User: A leucine sits in a loop between helices, with glutamates on either side, in the DUF1127 domain-containing protein from Harenicola maris. That protein is the target, and the binder is a nanobody.

Target sequence: MANAFALDRIAPGYTDKFQRAFARYQANRELKKAYRATLNELQELSNRELSDLGMHRSNLRSIAYQAVYHAG

Starting nanobody: QVQLQESGGGLVQAGGSLRLSCAASGSSISTARLGWYRQAPGKQREFVAISLRFLNLSAGSVKGRFTISRDNAKNTVYLQMNSLEPEDTAVYYCNVYKKGVNYWGQGTQVTVSA

Predicted complex (target, then binder):
């Protein structure tokens, strides 16, 4: 008769694979939240402020992406 | 309402450093855009640095020398100024932008002598 110990042993490596996949999913979700927040904040800057920063509105997506996904 | 109190200004020799502080009260700065601006006599107010939630930026004229930072737990924003030059002499203003409203401090004088 299969029992609880058999269920615990069914997928030791399979559980690790799911845990790693879920961790990647959560990290990507947090990066996307950070990117969207950063982009929104940059888009709220005035044209004067963007000019002082050496930025153009056409560059804001790239700047936000690099800030969040490249960490620096 | 957000109230801002700047401190840390003063007289310093060229090449020196200062750290400006701006304590905020009345509301949290954790989701706010924070900034430092400056104005020298007879000149237009100049953007210096801005702190977003995930990105800090400095104007090209002070890049590499001035660094904005924030401590959300102390509700305080800072401006670390290194390698100061006489042309950095100005009144420095703290700015908080939250929910479409700009809040400004009274300013703190920074004077850099040759």
């Amino acid at each position: 008769m299969a029992n609880a110990f058999a269920l615990d042993r069914i997928a030791p490596g399979y559980t690790d694979k799911f845990q790693r996949a879920f961790a990647r999913y959560q990290a990507n979700r947090e990066l996307k939240k950070a990117y969207r927040a950063t982009l929104n904040e940059l888009q709220e800057l005035s044209n004067r402020e963007l000019s002082d920063l050496g930025m153009h509105r056409s560059n804001l997506r790239s700047i936000a992406y690099q800030a969040v996904y490249h960490a620096g | 309402q957000v109230q801002l109190q700047e401190s840390g200004g003063g007289l310093v020799q060229a090449g020196g450093s200062l750290r400006l502080s701006c304590a905020a009260s009345g509301s949290s700065i954790s989701t706010a855009r924070l900034g430092w601006y400056r104005q020298a006599p007879g000149k237009q107010r100049e953007f210096v640095a801005i702190s977003l939630r995930f990105l800090n930026l400095s104007a090209g004229s002070v890049k590499g020398r001035f660094t904005i930072s924030r401590d959300n737990a102390k509700n305080t924003v800072y401006l670390q100024m290194n390698s100061l030059e006489p042309e950095d002499t100005a009144v420095y203003y703290c700015n908080v932008y939250k929910k479409g409203v700009n809040y400004w401090g009274q300013g703190t004088q920074v004077t850099v002598s040759a």

How do they meet?

Model: Every structure and outcome here is computed, not measured. Numbering is sequential along each chain rather than by an antibody scheme.

That leucine is target L45, which lies against binder R33 in CDR1 and I50 in CDR2. R33 also forms a salt bridge with target E49. From the framework, Y37 and Q44 hydrogen-bond to target E49 and R48 respectively, while F47 covers target D52 and L53. CDR2 adds a hydrophobic run of L52, F54, L55 and L57. Each design is compared with its parent, the best design so far.

User: What do R33A and F54T do to the binder?

Model: The modelled interface deteriorates. Alanine cannot keep the salt bridge to target E49, and threonine offers much less surface than the ring that rests on target A34 and A37. No reliable pose emerges, and either substitution could be responsible.

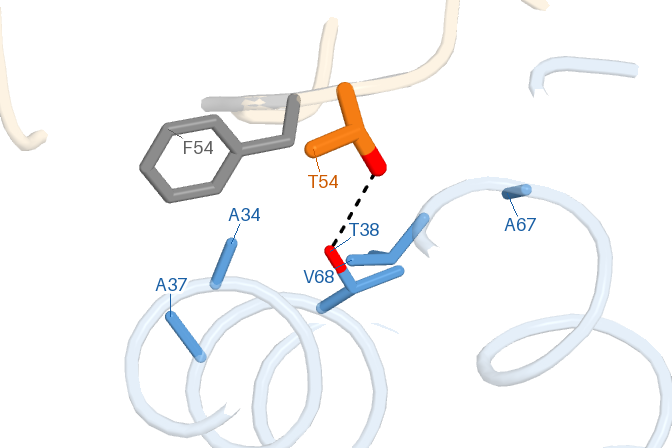
F54T near target A34, A37 and V68, with the old side chain gray, the new one orange and target residues blue. In every panel, a dashed line is a polar contact in that particular model; the text counts only contacts that most of the models share.

User: How about R33K with L52G?

Model: Predicted affinity decreases. Lysine keeps the positive charge but has a shorter reach toward target E49, while glycine removes the side chain lying against target E41 and L42. Both are plausible costs, though the binder's placement is too uncertain to show new contacts.

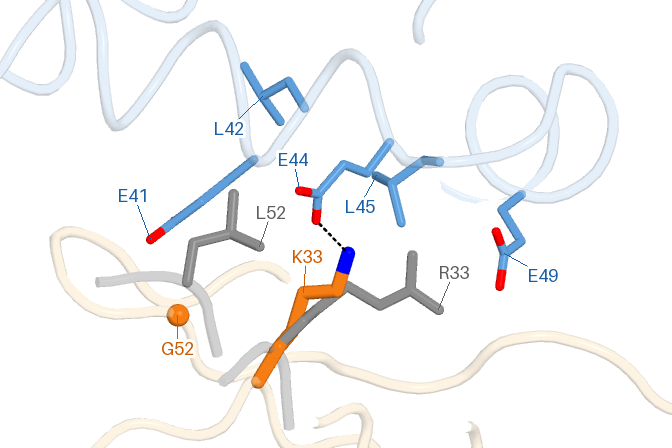
R33K and L52G beside target E41, L42, L45 and E49.

User: And R33G alone?

Model: It is predicted to diminish binding. There is no dependable pose to inspect, but this single substitution suggests that arginine's contacts with target L45 and E49 matter to the parent. Glycine may also loosen CDR1.

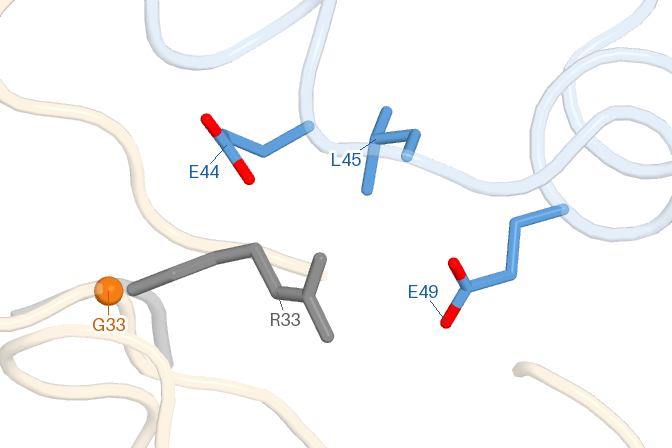
R33G with target E44, L45 and E49.

User: What happens with R33Y and L55E?

Model: The modelled interface deteriorates, so the starting design remains the parent. Tyrosine gives up the charge that pairs with target E49, and glutamate puts a charge where leucine meets target T38 and A67. With two substitutions and no settled pose, the cause stays open.

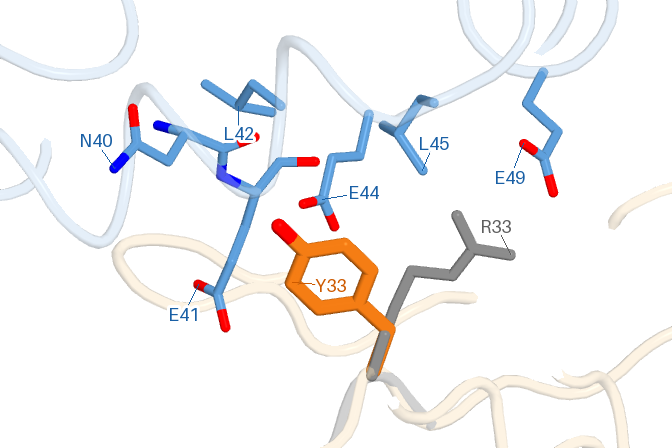
R33Y laid onto the parent's pose, near target E41, L45 and E49.

User: What does L57N do in CDR2?

Model: Predicted affinity increases, and this design becomes the parent. Leucine touches target L53 and M55, whereas the smaller, polar asparagine keeps only M55. Binder F47 gains contact with target L45 and E49, plus a backbone hydrogen bond to D52.

Meanwhile, binder R33 loses its salt bridge, I50 leaves target L45, and binder R53 loses a backbone hydrogen bond to target E41. The nanobody seems to resettle, and a closer fit around F47 may outweigh those losses.

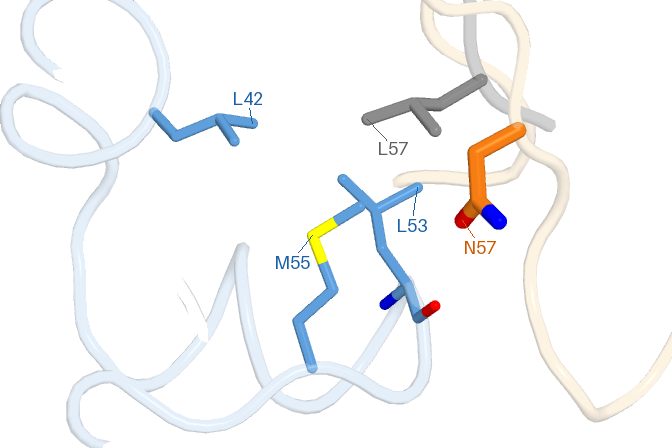
L57N beside target L42, L53 and M55.

User: And N102D, in CDR3?

Model: This substitution is predicted to diminish binding. Neither side chain holds a consistent contact with the target, so the contacts do not explain it. Longer-range repulsion from the acidic site is one possibility.

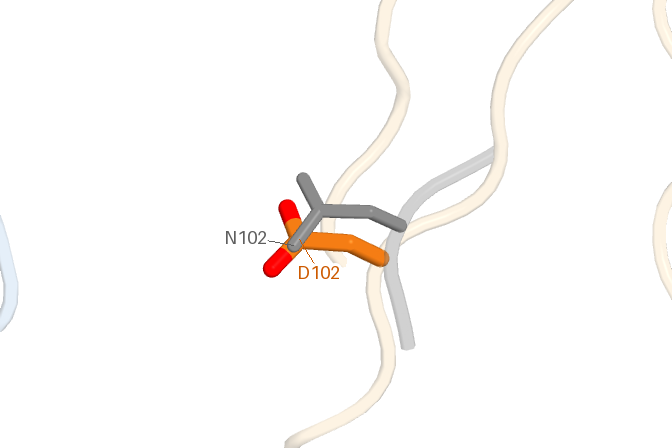
N102D, with no target residue near enough to draw.

User: What about L52F together with N57D?

Model: Predicted affinity decreases sharply. A rigid ring replaces the leucine against target E41 and L42, and a negative charge replaces the amide beside target M55. Crowding, the charge or both could be to blame, but the complex is too uncertain to tell.

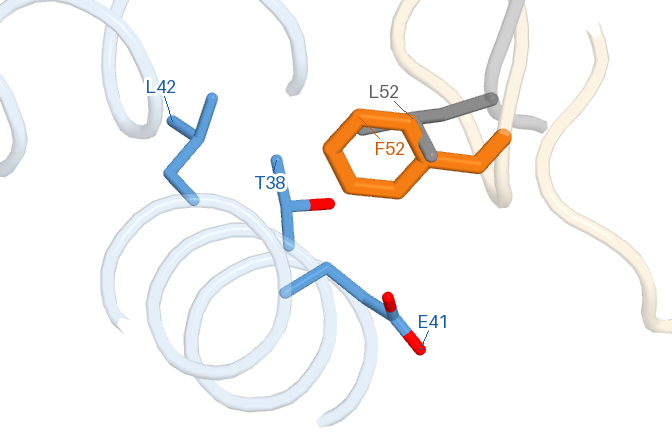
L52F with target T38, E41 and L42.

User: How do F54Y and Y97R fare?

Model: The modelled interface improves, and both are carried forward. In the parent, F54 lies against target A34 and V68; tyrosine keeps those and adds A67. In CDR3, Y97 touches and hydrogen-bonds to target E44, and arginine makes a salt bridge there instead. Binder R33 also slips away from target L45. Broader ring contact and charge pairing could each help, so neither substitution gets sole credit.

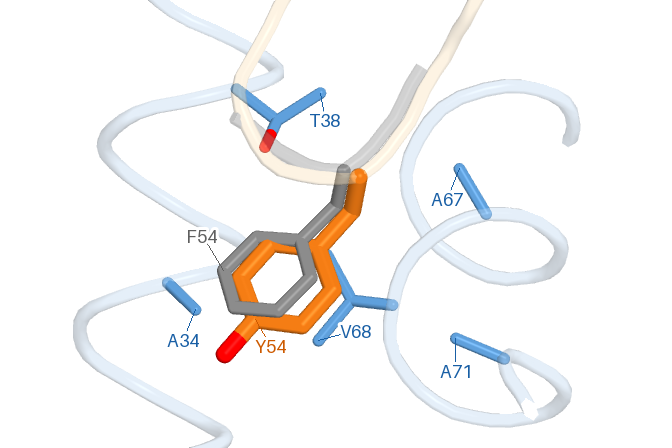
F54Y among target A34, A67, V68 and A71.

User: What does L52W do?

Model: The modelled interface deteriorates badly. Leucine fits against target E41 and L42, but with tryptophan the binder has no trustworthy placement. The space along this helix is probably too tight for a large ring, which also fits the design containing L52F.

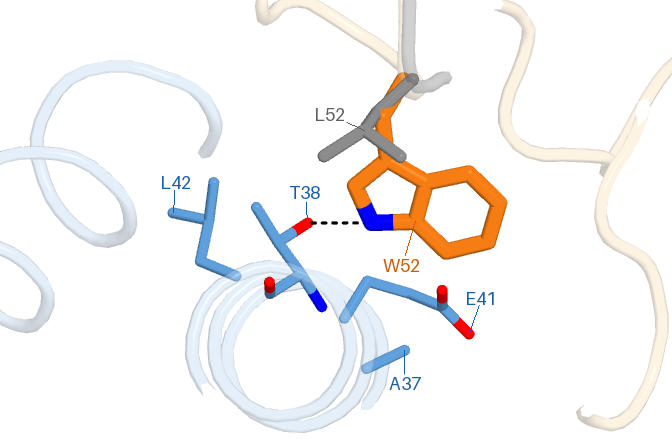
L52W near target A37, T38, E41 and L42.

User: And S58Y, in CDR2?

Model: It is predicted to boost binding and joins the parent. Serine and tyrosine both only graze target L53, and binder N57 loses its contact with target M55. The contacts leave this gain unexplained.

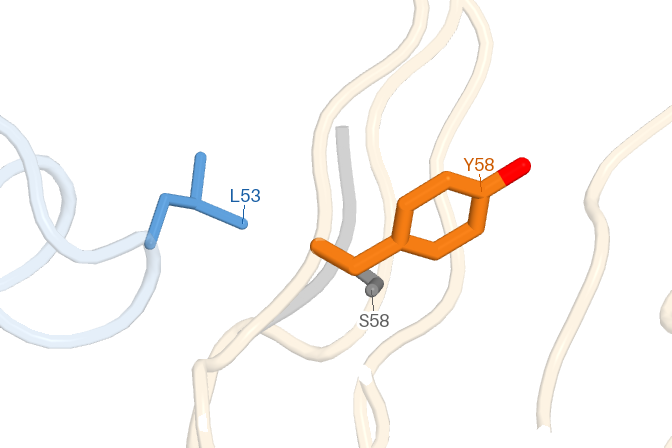
S58Y beside target L53.

User: What comes of R33F with A59Y?

Model: Predicted affinity decreases greatly. In this parent, R33 only brushes target E41 and L45, and A59 in CDR2 just reaches target D52 and L53. Bulky rings might crowd these margins, or the lost positive charge might matter. Without a credible pose, the two substitutions cannot be disentangled.

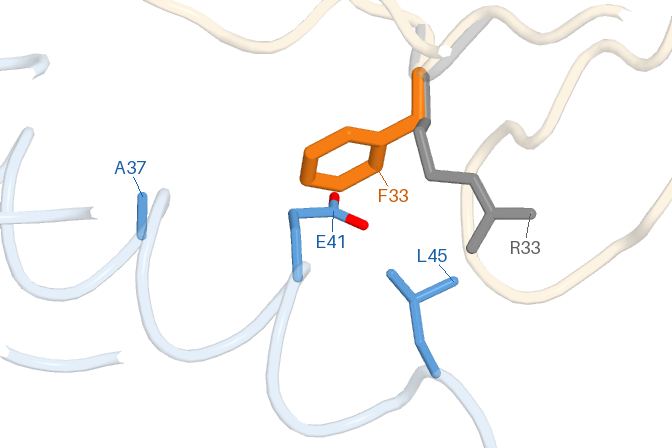
R33F laid onto the parent's pose, near target A37, E41 and L45.

User: What about the charge reversal R53E?

Model: Predicted affinity is essentially unchanged, and the parent stays. Neither arginine nor glutamate keeps a lasting contact with the target from this CDR2 position, which may be why either charge is tolerated.

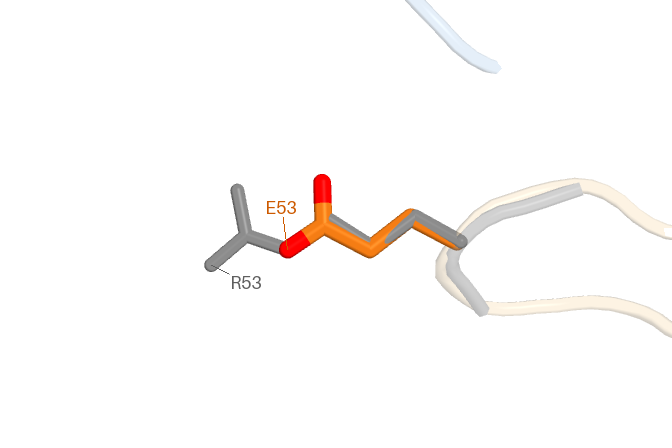
R53E, with no target residue within drawing range.

User: And N56D in the same loop?

Model: The modelled interface holds about level, so the substitution is not kept. Neither residue engages the target consistently. The same swap is costly at binder position 102, so the effect of an added acid seems to depend on its location.

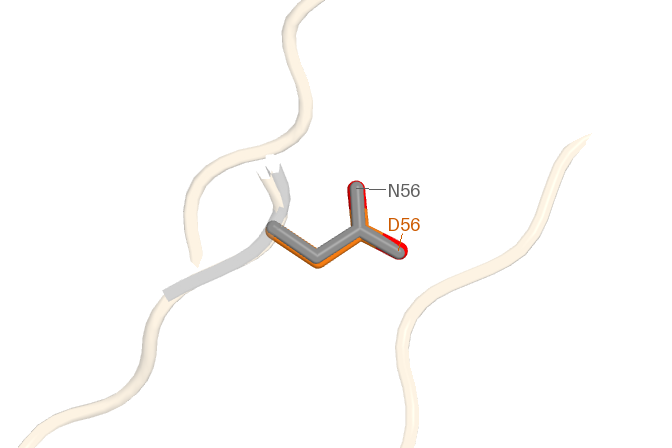
N56D, with no target residue close enough to show.

User: How does Y54L fare?

Model: Predicted affinity decreases. Tyrosine spans target A34, A67 and V68, while leucine merely skims A67 and A71. Binder E46 gains contact with target D52, and R97 gains a salt bridge to target E41, but these apparently do not compensate. A broad ring probably covers this patch of small hydrophobic residues better than a branched chain does.

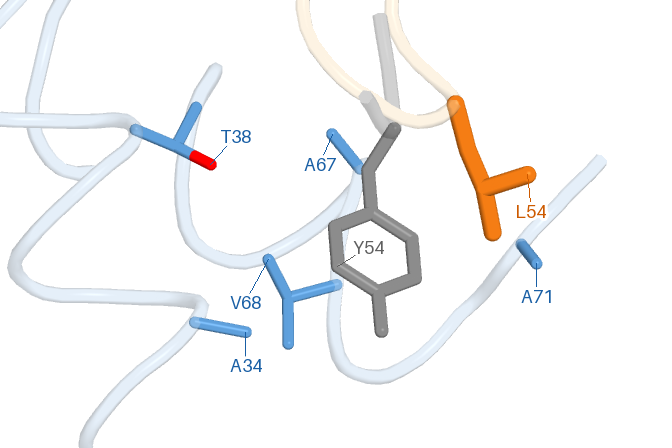
Y54L among target A34, A67, V68 and A71.

User: What happens with L52N?

Model: Predicted binding stays about the same, and the parent keeps leucine. Asparagine trades the packing against target E41 and L42 for hydrogen bonds to T38 and E41. Binder R33 and N57 pick up contacts with target E41 and M55 respectively, while binder L55 loses target I63. Since asparagine is close to leucine in size, fit may matter more here than hydrophobicity.

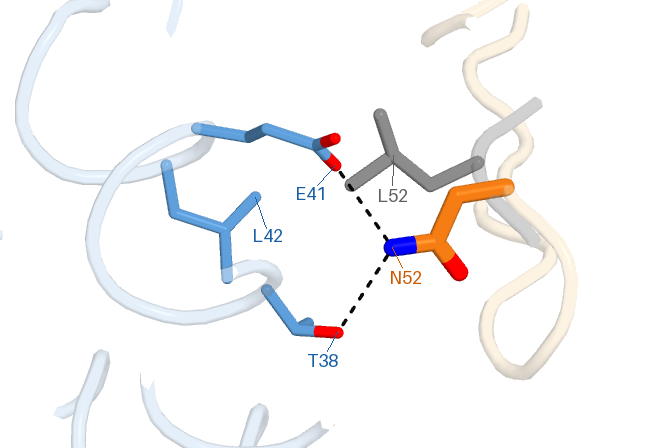
L52N with target T38, E41 and L42.

User: And R33K by itself?

Model: The modelled interface deteriorates, and arginine stays. Where arginine lightly touches target E41 and L45, lysine rests on E41, hydrogen-bonds to its backbone and forms a salt bridge with E44. Binder I50 also regains target L45.

However, binder Q44, Y54 and L55 lose their packing against target R48, V68 and I63 respectively. The local gains may come at the expense of the wider fit.

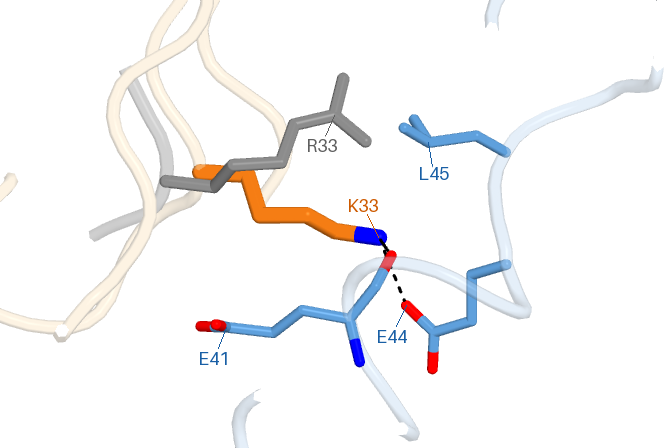
R33K beside target E41, E44 and L45.

User: Which design is best overall?

Model: The one carrying F54Y, L57N, S58Y and Y97R. Its modelled interface improves greatly on the start, although confidence in that interface is only moderate.

Final sequence: QVQLQESGGGLVQAGGSLRLSCAASGSSISTARLGWYRQAPGKQREFVAISLRYLNNYAGSVKGRFTISRDNAKNTVYLQMNSLEPEDTAVYYCNVRKKGVNYWGQGTQVTVSA

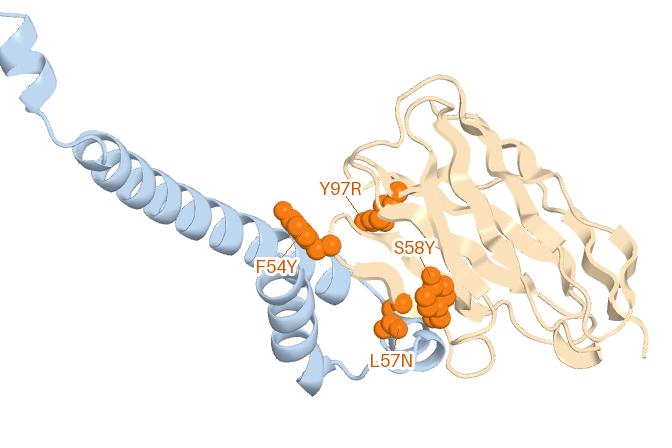
The whole final complex, with the target pale blue, the binder pale orange and the side chains changed by F54Y, L57N, S58Y and Y97R as orange spheres.

User: What does this target want from a binder?

Model: The predictions favor hydrophobic coverage of its helices, with polar partners for its charged residues. In CDR2, that means an aromatic ring at 54 over target A34, A67 and V68, and a medium-sized residue at 52, either leucine or asparagine. Binder L55 lies against target L42, I63 and A67, and I50 against target L53. In CDR3, R97 pairs with target E44, though its benefit is seen only together with Y54.

The framework carries much of the rest, with no alternatives tested. F47 spreads over target L45, E49, D52 and L53, Y37 hydrogen-bonds to target E49, and binder Q44 and R45 hydrogen-bond to target R48.

The predictions also favor asparagine at 57, tyrosine at 58 and arginine at 33, despite their sparse final contacts. They disfavor a bulky ring at 52, leucine in place of the ring at 54, aspartate at 102, and replacing R33, even with lysine.